Scientist: The target is a cupredoxin domain-containing protein from Pseudomonadota, possibly just one domain of it. The binder is a nanobody, numbered sequentially along its chain.

Target: MKKLLISLFFLAPALALAQTPEFRITIKDHRFTPAEVRVPANKKIKLIVANEDSTSEEFESHPLNREKVIPGKSKAQIFIGPLKPGRYPFVGEFHEATAKGVIVAE

Starting nanobody: QVQLQESGGGLVQAGGSLRLSCAASGNISSNSPIGWYRQAPGKEREFVAGIDSDGTNYADSVKGRFTISRDNAKNTVYLQMNSLKPEDTAVYYCAALVASEEKKYWGQGTQVTVSS

Backbone model:
Amino acid sequence: MKKLLISLFFLAPALALAQTPEFRITIKDHRFTPAEVRVPANKKIKLIVANEDSTSEEFESHPLNREKVIPGKSKAQIFIGPLKPGRYPFVGEFHEATAKGVIVAE
Amino acid sequence: QVQLQESGGGLVQAGGSLRLSCAASGNISSNSPIGWYRQAPGKEREFVAGIDSDGTNYADSVKGRFTISRDNAKNTVYLQMNSLKPEDTAVYYCAALVASEEKKYWGQGTQVTVSS
């Protein structure tokens, strides 16, 4: 009878680790890239927001209830959700004319 | 440690002008983004104008009527408001982003009332 049951347990552990889905957003030239970020609904989400500009920016969203100052040449982790399906706008508060984006939960 | 003080608010007739000032003190660099926000009764606070080392930006509702400027020697930001409308009636707040503290600072606000 098979002592190859060891190979079966190799397959399970790698897939069993739960991860908070992570999504990256870059600020450059006072713009978010990507401007539309699609995330799974009903899950906690980690956003990595990297500010490549030399000036500070504030990630701000009233629908997400989030407000985070991100210094120039730095990044921040911002946790959101679980979100119901829908659209959740965000802005760079001091550059709202160009720094616009949306989280789409689906 | 950072303080912002607005001045220049008041009562003005529609079509008139006002100049708001925001004097900044404390650990604020001349490159810190500084902006103006306003809040009308029963409404959310909204962005009006901002200035940083890359230039100026304006809300659509005030473009062509309002001008933001900065005097770095006085550490003061101005909002020149022309062609004022009753819809411009609000408390106007100055705010600054201070990178070293990862913080936004607010002034106490100055009332602007535009009579019809």

Where does it sit?

Colleague: Across target strands carrying E57, E58, E60 and E67 to V69, and loops carrying H30, T55, S56, P71 and E93 to E96. All structures and outcomes here are computed predictions, and none has been measured.

Scientist: What does S32->D do to the strength of the complex?

Colleague: Strengthens it, in the prediction. In CDR1, serine makes no lasting contact, while aspartate just grazes target S56. That hardly explains the gain, but this design becomes the parent, the best so far, on which the next swap is made.

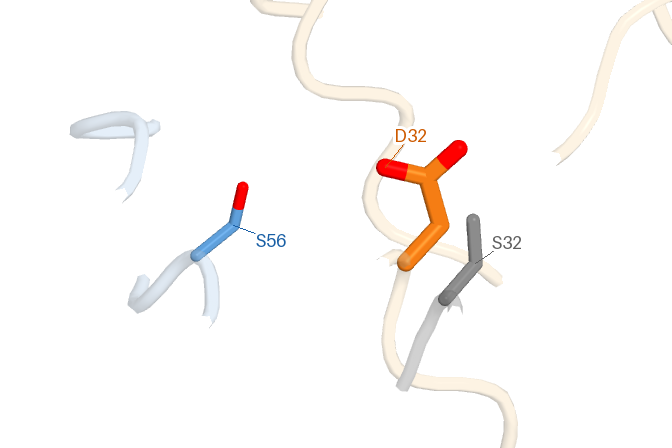
S32->D near target S56, with the old side chain gray, the new one orange and target residues blue. Here and below, any dashes link polar atoms that lie close in one sampled model; the text counts only contacts that most of the models share.

Scientist: Would I34->F/S53->P/A99->D be a stronger or a weaker candidate?

Colleague: Much weaker, the model suggests, with no reliable placement on the target. In the parent, I34 in CDR1 brushes target F94, S53 in CDR2 brushes target T55, and A99 in CDR3 rests on target P71. Added bulk, a stiffened backbone or a charge against that proline could each be responsible.

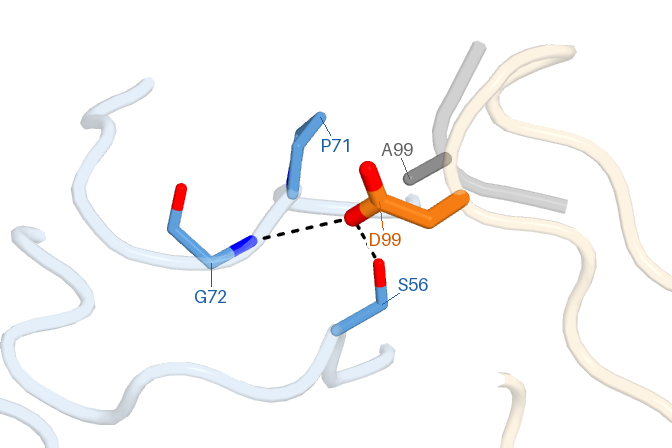
A99->D with target S56, P71 and G72.

Scientist: Should N31->L/N57->L/L97->I go into affinity maturation?

Colleague: No, it is predicted to undermine binding badly, and the pose becomes uncertain. N31 in CDR1 only skims the target, but N57 in CDR2 hydrogen-bonds to target F94's backbone, which a leucine side chain cannot do. L97 in CDR3 lies against target S56, E57, E58, V69 and F94, where isoleucine's earlier branching might fit poorly. The effects can't be separated.

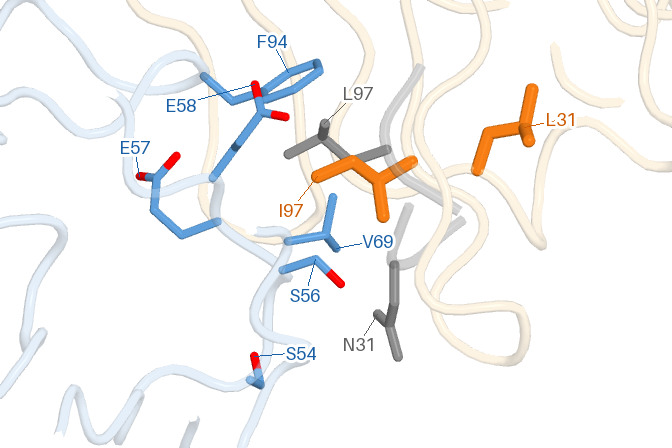
L97->I and N31->L with target S54, S56, E57, E58, V69 and F94.

Scientist: Would K104->H bind any differently from the parent?

Colleague: Yes, far more weakly by prediction, without a dependable pose. This CDR3 lysine forms salt bridges with target E58, E67 and E93. Histidine is shorter and mostly neutral, so it probably cannot satisfy that acidic cluster.

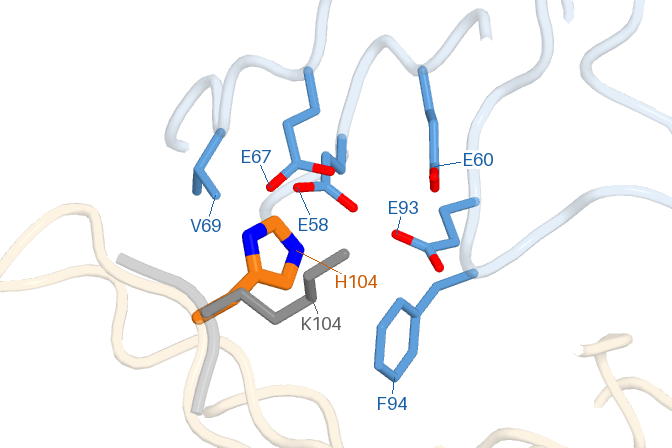
K104->H laid onto the parent's pose, with target E58, E60, E67 and E93.

Scientist: How does D32->T/S53->N/E102->L affect the complex?

Colleague: It weakens it greatly in the model, which finds no convincing arrangement. D32 and S53 touch the target only lightly, whereas E102 in CDR3 pairs with target K68 and leans on target P71. Leucine gives up that charge pairing, a plausible cause, though this round doesn't isolate it.

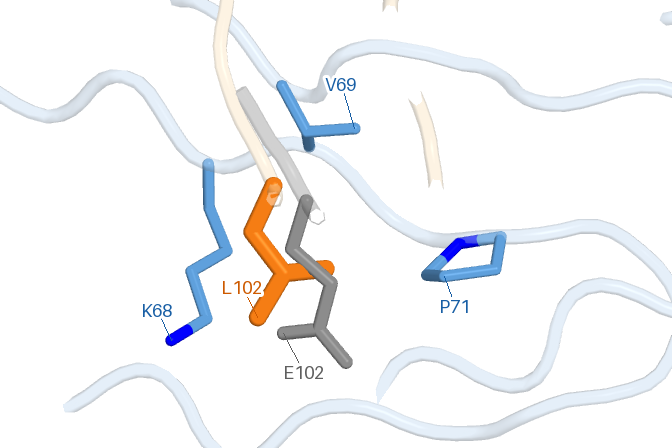
E102->L with target K68, V69 and P71.

Scientist: Is P33->L a stronger or a weaker candidate?

Colleague: Far weaker, as computed, and its position is unresolved. The CDR1 proline nestles against target S56 and F94. Leucine is also nonpolar, so I infer that the compact ring or its backbone restraint matters.

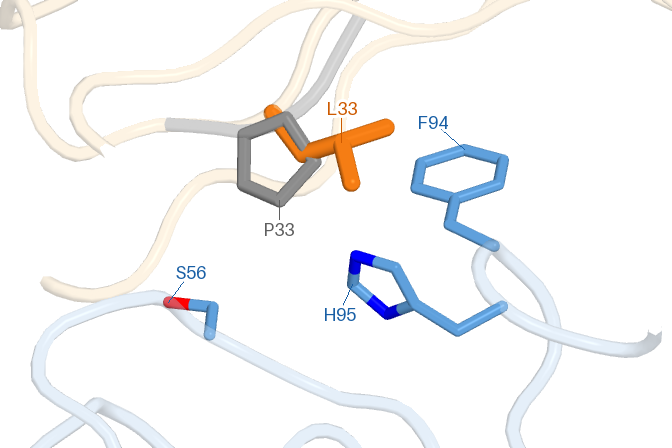
P33->L with target S56, F94 and H95.

Scientist: Is D54->A/L97->V/A99->G worth taking forward?

Colleague: No, predicted binding falls sharply, and no trustworthy pose emerges. Every swap trims a contacting side chain: D54 in CDR2 hydrogen-bonds to target H30, L97 spans the middle of the site, and A99 meets target P71. The losses may add up.

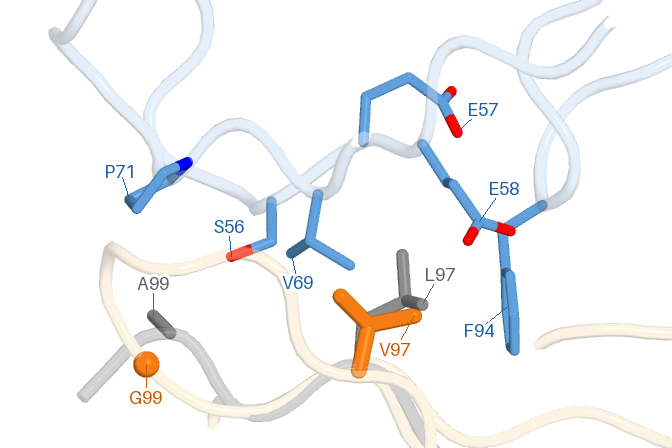
L97->V and A99->G laid onto the parent's pose, with target S56, E58, V69, P71 and F94.

Scientist: Would S53->T bind any differently from the parent?

Colleague: Yes, more strongly, the prediction says. Threonine keeps the hydroxyl and adds a methyl, yet grazes target T55 just as serine does. Elsewhere, binder K104 gains a salt bridge with target E60, so the benefit may be indirect. This is the new parent.

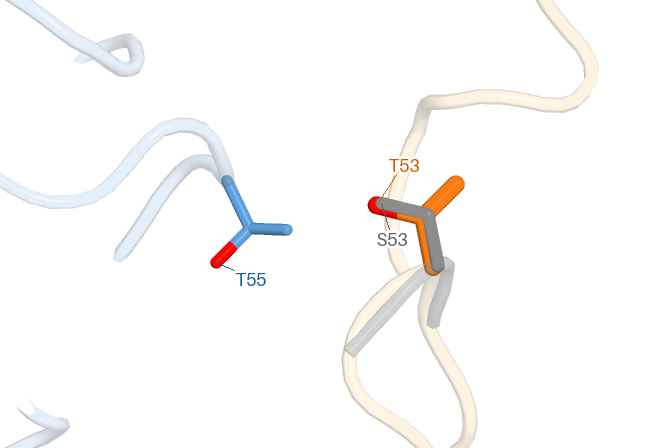
S53->T beside target T55.

Scientist: What does D54->Y/L97->Q/A99->G do to the complex?

Colleague: Weakens it severely in the calculation, leaving the docking uncertain. Tyrosine replaces the small acidic partner of target H30, glutamine brings a polar group where leucine meets target V69 and F94, and glycine removes the methyl against target P71. Any of these could hurt.

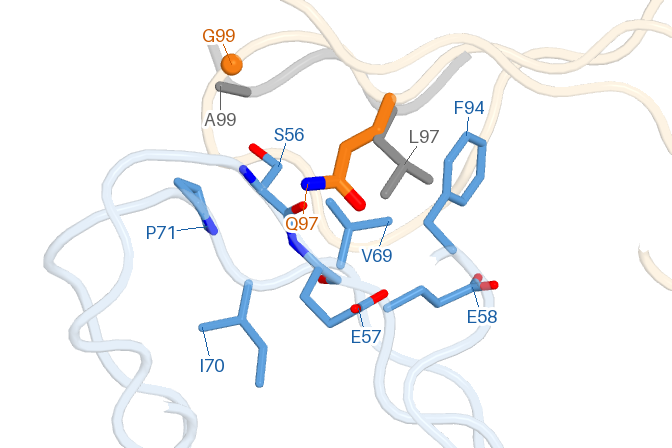
L97->Q and A99->G laid onto the parent's pose, with target S56, E58, V69, P71 and F94.

Scientist: Would D54->I make a stronger or a weaker candidate?

Colleague: Weaker, it seems from the model. Isoleucine lies against target H30 and D53 but loses aspartate's hydrogen bond to H30. Binder D52 gains a hydrogen bond to target T55, while binder L97 loses touch with target V69. The new contacts apparently don't repay the losses.

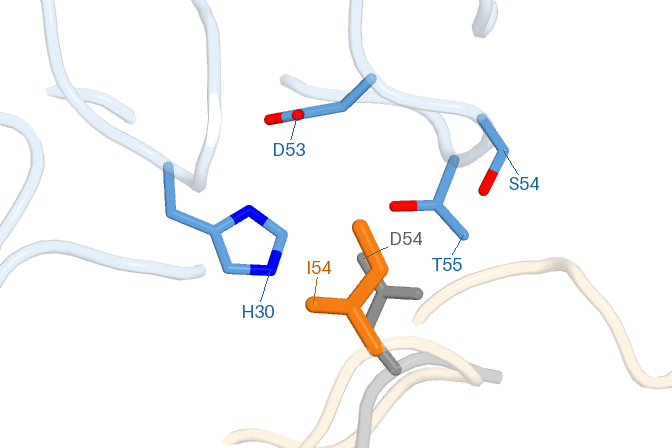
D54->I with target H30, D53, S54 and T55.

Scientist: Should I34->M/D52->L/V98->I go into maturation?

Colleague: Yes, it is predicted to boost binding, and it becomes the parent. At CDR2 position 52, leucine keeps the contact with target T55 and trades a hydrogen bond to target H95 for packing. M34 brushes target F94 as isoleucine does, and I98 in CDR3 newly grazes target V69.

Binder framework residue Y37 also gains a hydrogen bond to target E96, and L97 reaches target E93, while D54 loses its packing against target H30. Shedding a charge near an acidic surface may help, but no single swap can take the credit.

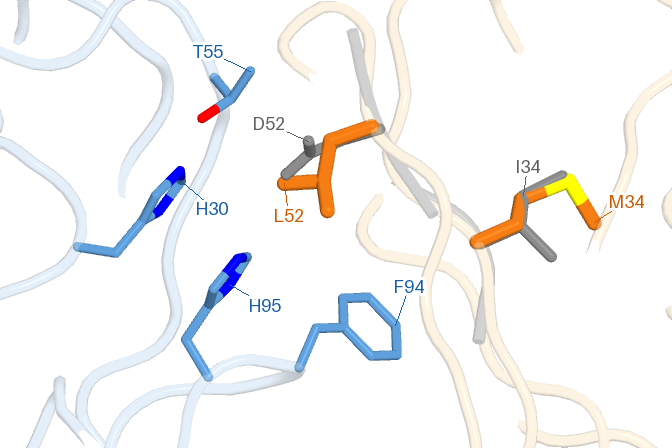
D52->L and I34->M with target H30, T55, F94 and H95.

Scientist: Would N57->L/E102->Q/K104->L bind any differently?

Colleague: Yes, much more weakly in the prediction, with no credible pose. Together these remove the hydrogen bond to target F94's backbone, the salt bridge with target K68 and the lysine among the target's glutamates. That is probably too much polar anchoring to lose.

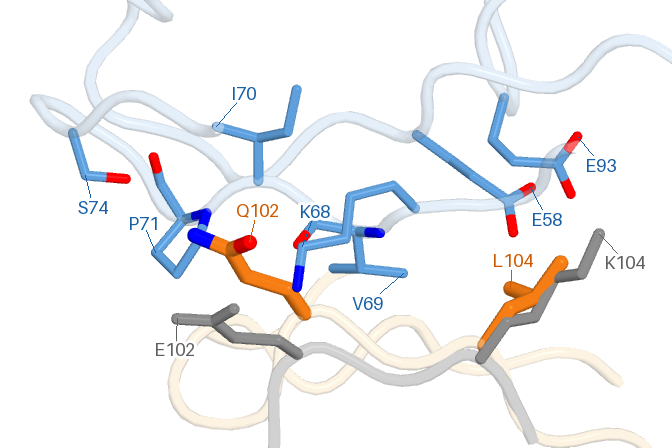
K104->L and E102->Q laid onto the parent's pose, with target E58, K68, P71 and E93.

Scientist: What does E102->P do to the strength of the complex?

Colleague: Weakens it, as modelled. Proline keeps the contact with target P71 and adds target V69, but the salt bridge with target K68 disappears. The charge pair seems worth more than the extra packing.

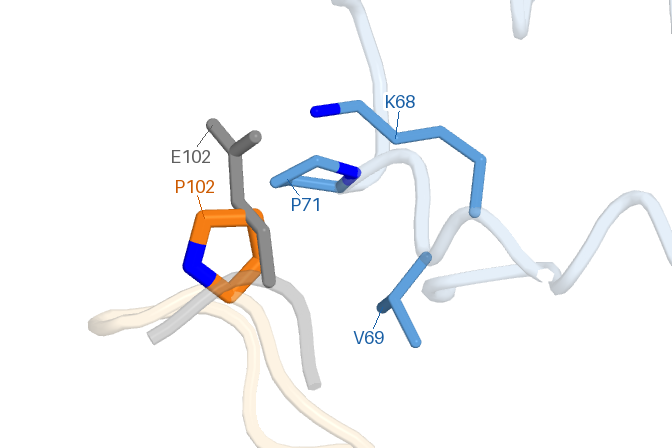
E102->P with target K68, V69 and P71.

Scientist: Is N57->H a stronger or a weaker candidate?

Colleague: Much weaker, by prediction. Histidine still rests on target H95, but the hydrogen bond to target F94's backbone is gone. The ring presumably cannot place a polar group where asparagine's amide does.

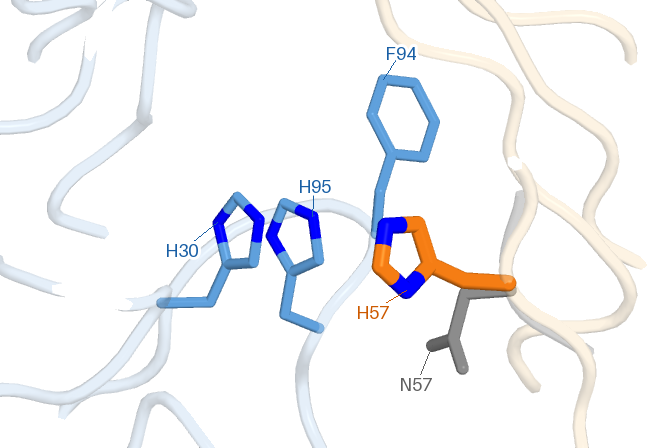
N57->H with target H30, F94 and H95.

Scientist: Does K104->Y belong in maturation?

Colleague: No, it is expected to damage binding heavily, and the model cannot settle on a pose. Lysine now bridges to target E58, E60, E67 and E93. Tyrosine has length but, like histidine, lacks a dependable positive charge, which seems to be what this spot needs.

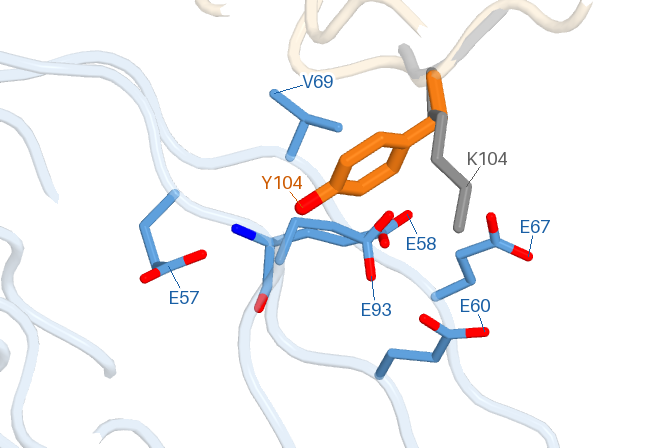
K104->Y laid onto the parent's pose, with target E58, E60, E67 and E93.

Scientist: Would I28->V bind any differently from the parent?

Colleague: No, predicted binding is essentially the same. Neither side chain at this CDR1 position keeps contact with the target, so losing a carbon probably matters little. The parent stays.

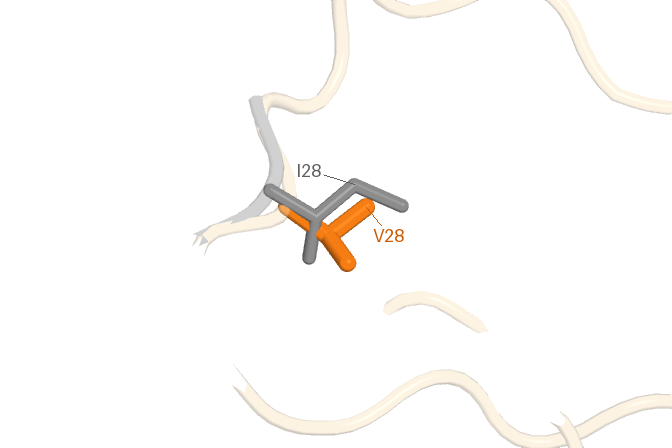
I28->V, with no target residue close enough to draw.

Scientist: How does L52->Q affect the complex?

Colleague: It weakens it greatly, the model says. Glutamine still meets target T55 and hydrogen-bonds to target H95 in place of leucine's packing, while binder Y37 loses its hydrogen bond to target E96. Leucine's nonpolar fit seems preferable here, though earlier parents tolerate aspartate, so polarity alone may not explain the drop.

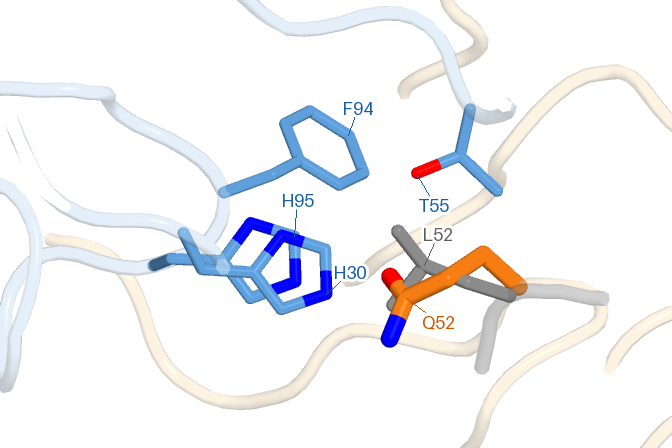
L52->Q with target H30, T55, F94 and H95.

Scientist: Would K103->R be a stronger or a weaker candidate?

Colleague: Neither, it seems equivalent in the prediction. At this CDR3 position both residues are positive and merely brush target V69, so little changes. The parent is kept.

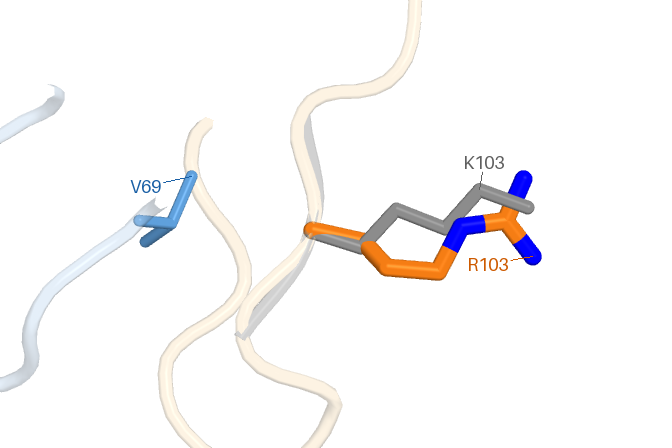
K103->R near target V69.

Scientist: Which design comes out best overall?

Colleague: The one carrying S32->D/I34->M/D52->L/S53->T/V98->I. It is predicted to bind far better than the start, with a confidently modelled interface.

Final nanobody: QVQLQESGGGLVQAGGSLRLSCAASGNISSNDPMGWYRQAPGKEREFVAGILTDGTNYADSVKGRFTISRDNAKNTVYLQMNSLKPEDTAVYYCAALIASEEKKYWGQGTQVTVSS

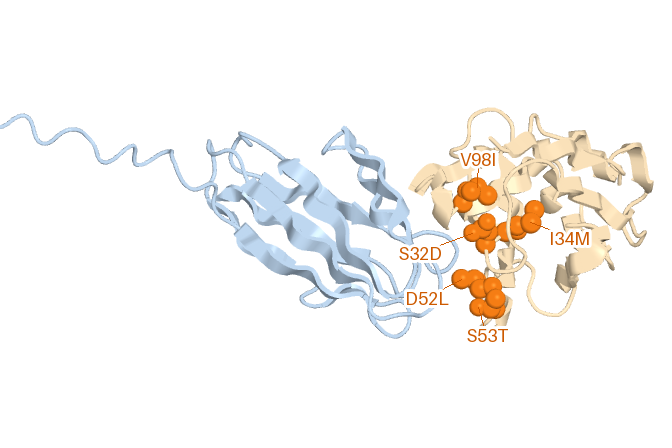
The whole final complex, with the target pale blue, the binder pale orange and side chains that differ from the start as orange spheres.

Scientist: So what does this target want from a binder?

Colleague: The predictions favor packing around target F94, flanked by well-placed polar partners. Binder P33, Y37, F47, A95 and L97 surround that ring, although only proline is tested by a lone swap. Y37 also hydrogen-bonds to target E93 and E96.

Around that core, they favor lysine at binder 104 for the glutamate cluster, glutamate at 102 for target K68, asparagine at 57 for target F94's backbone, aspartate at 54 for target H30, and leucine at 52 against target T55 and H95. Aspartate at 32 and threonine at 53 help for less obvious reasons, while 28 and 103 tolerate conservative swaps.

They argue against rings at 104 or 57, leucine at 33, glutamine at 52, and trading the polar contacts at 54 or 102 for packing. Every variant altering L97 or A99 fares badly too, but always alongside other swaps, so that warning is less certain.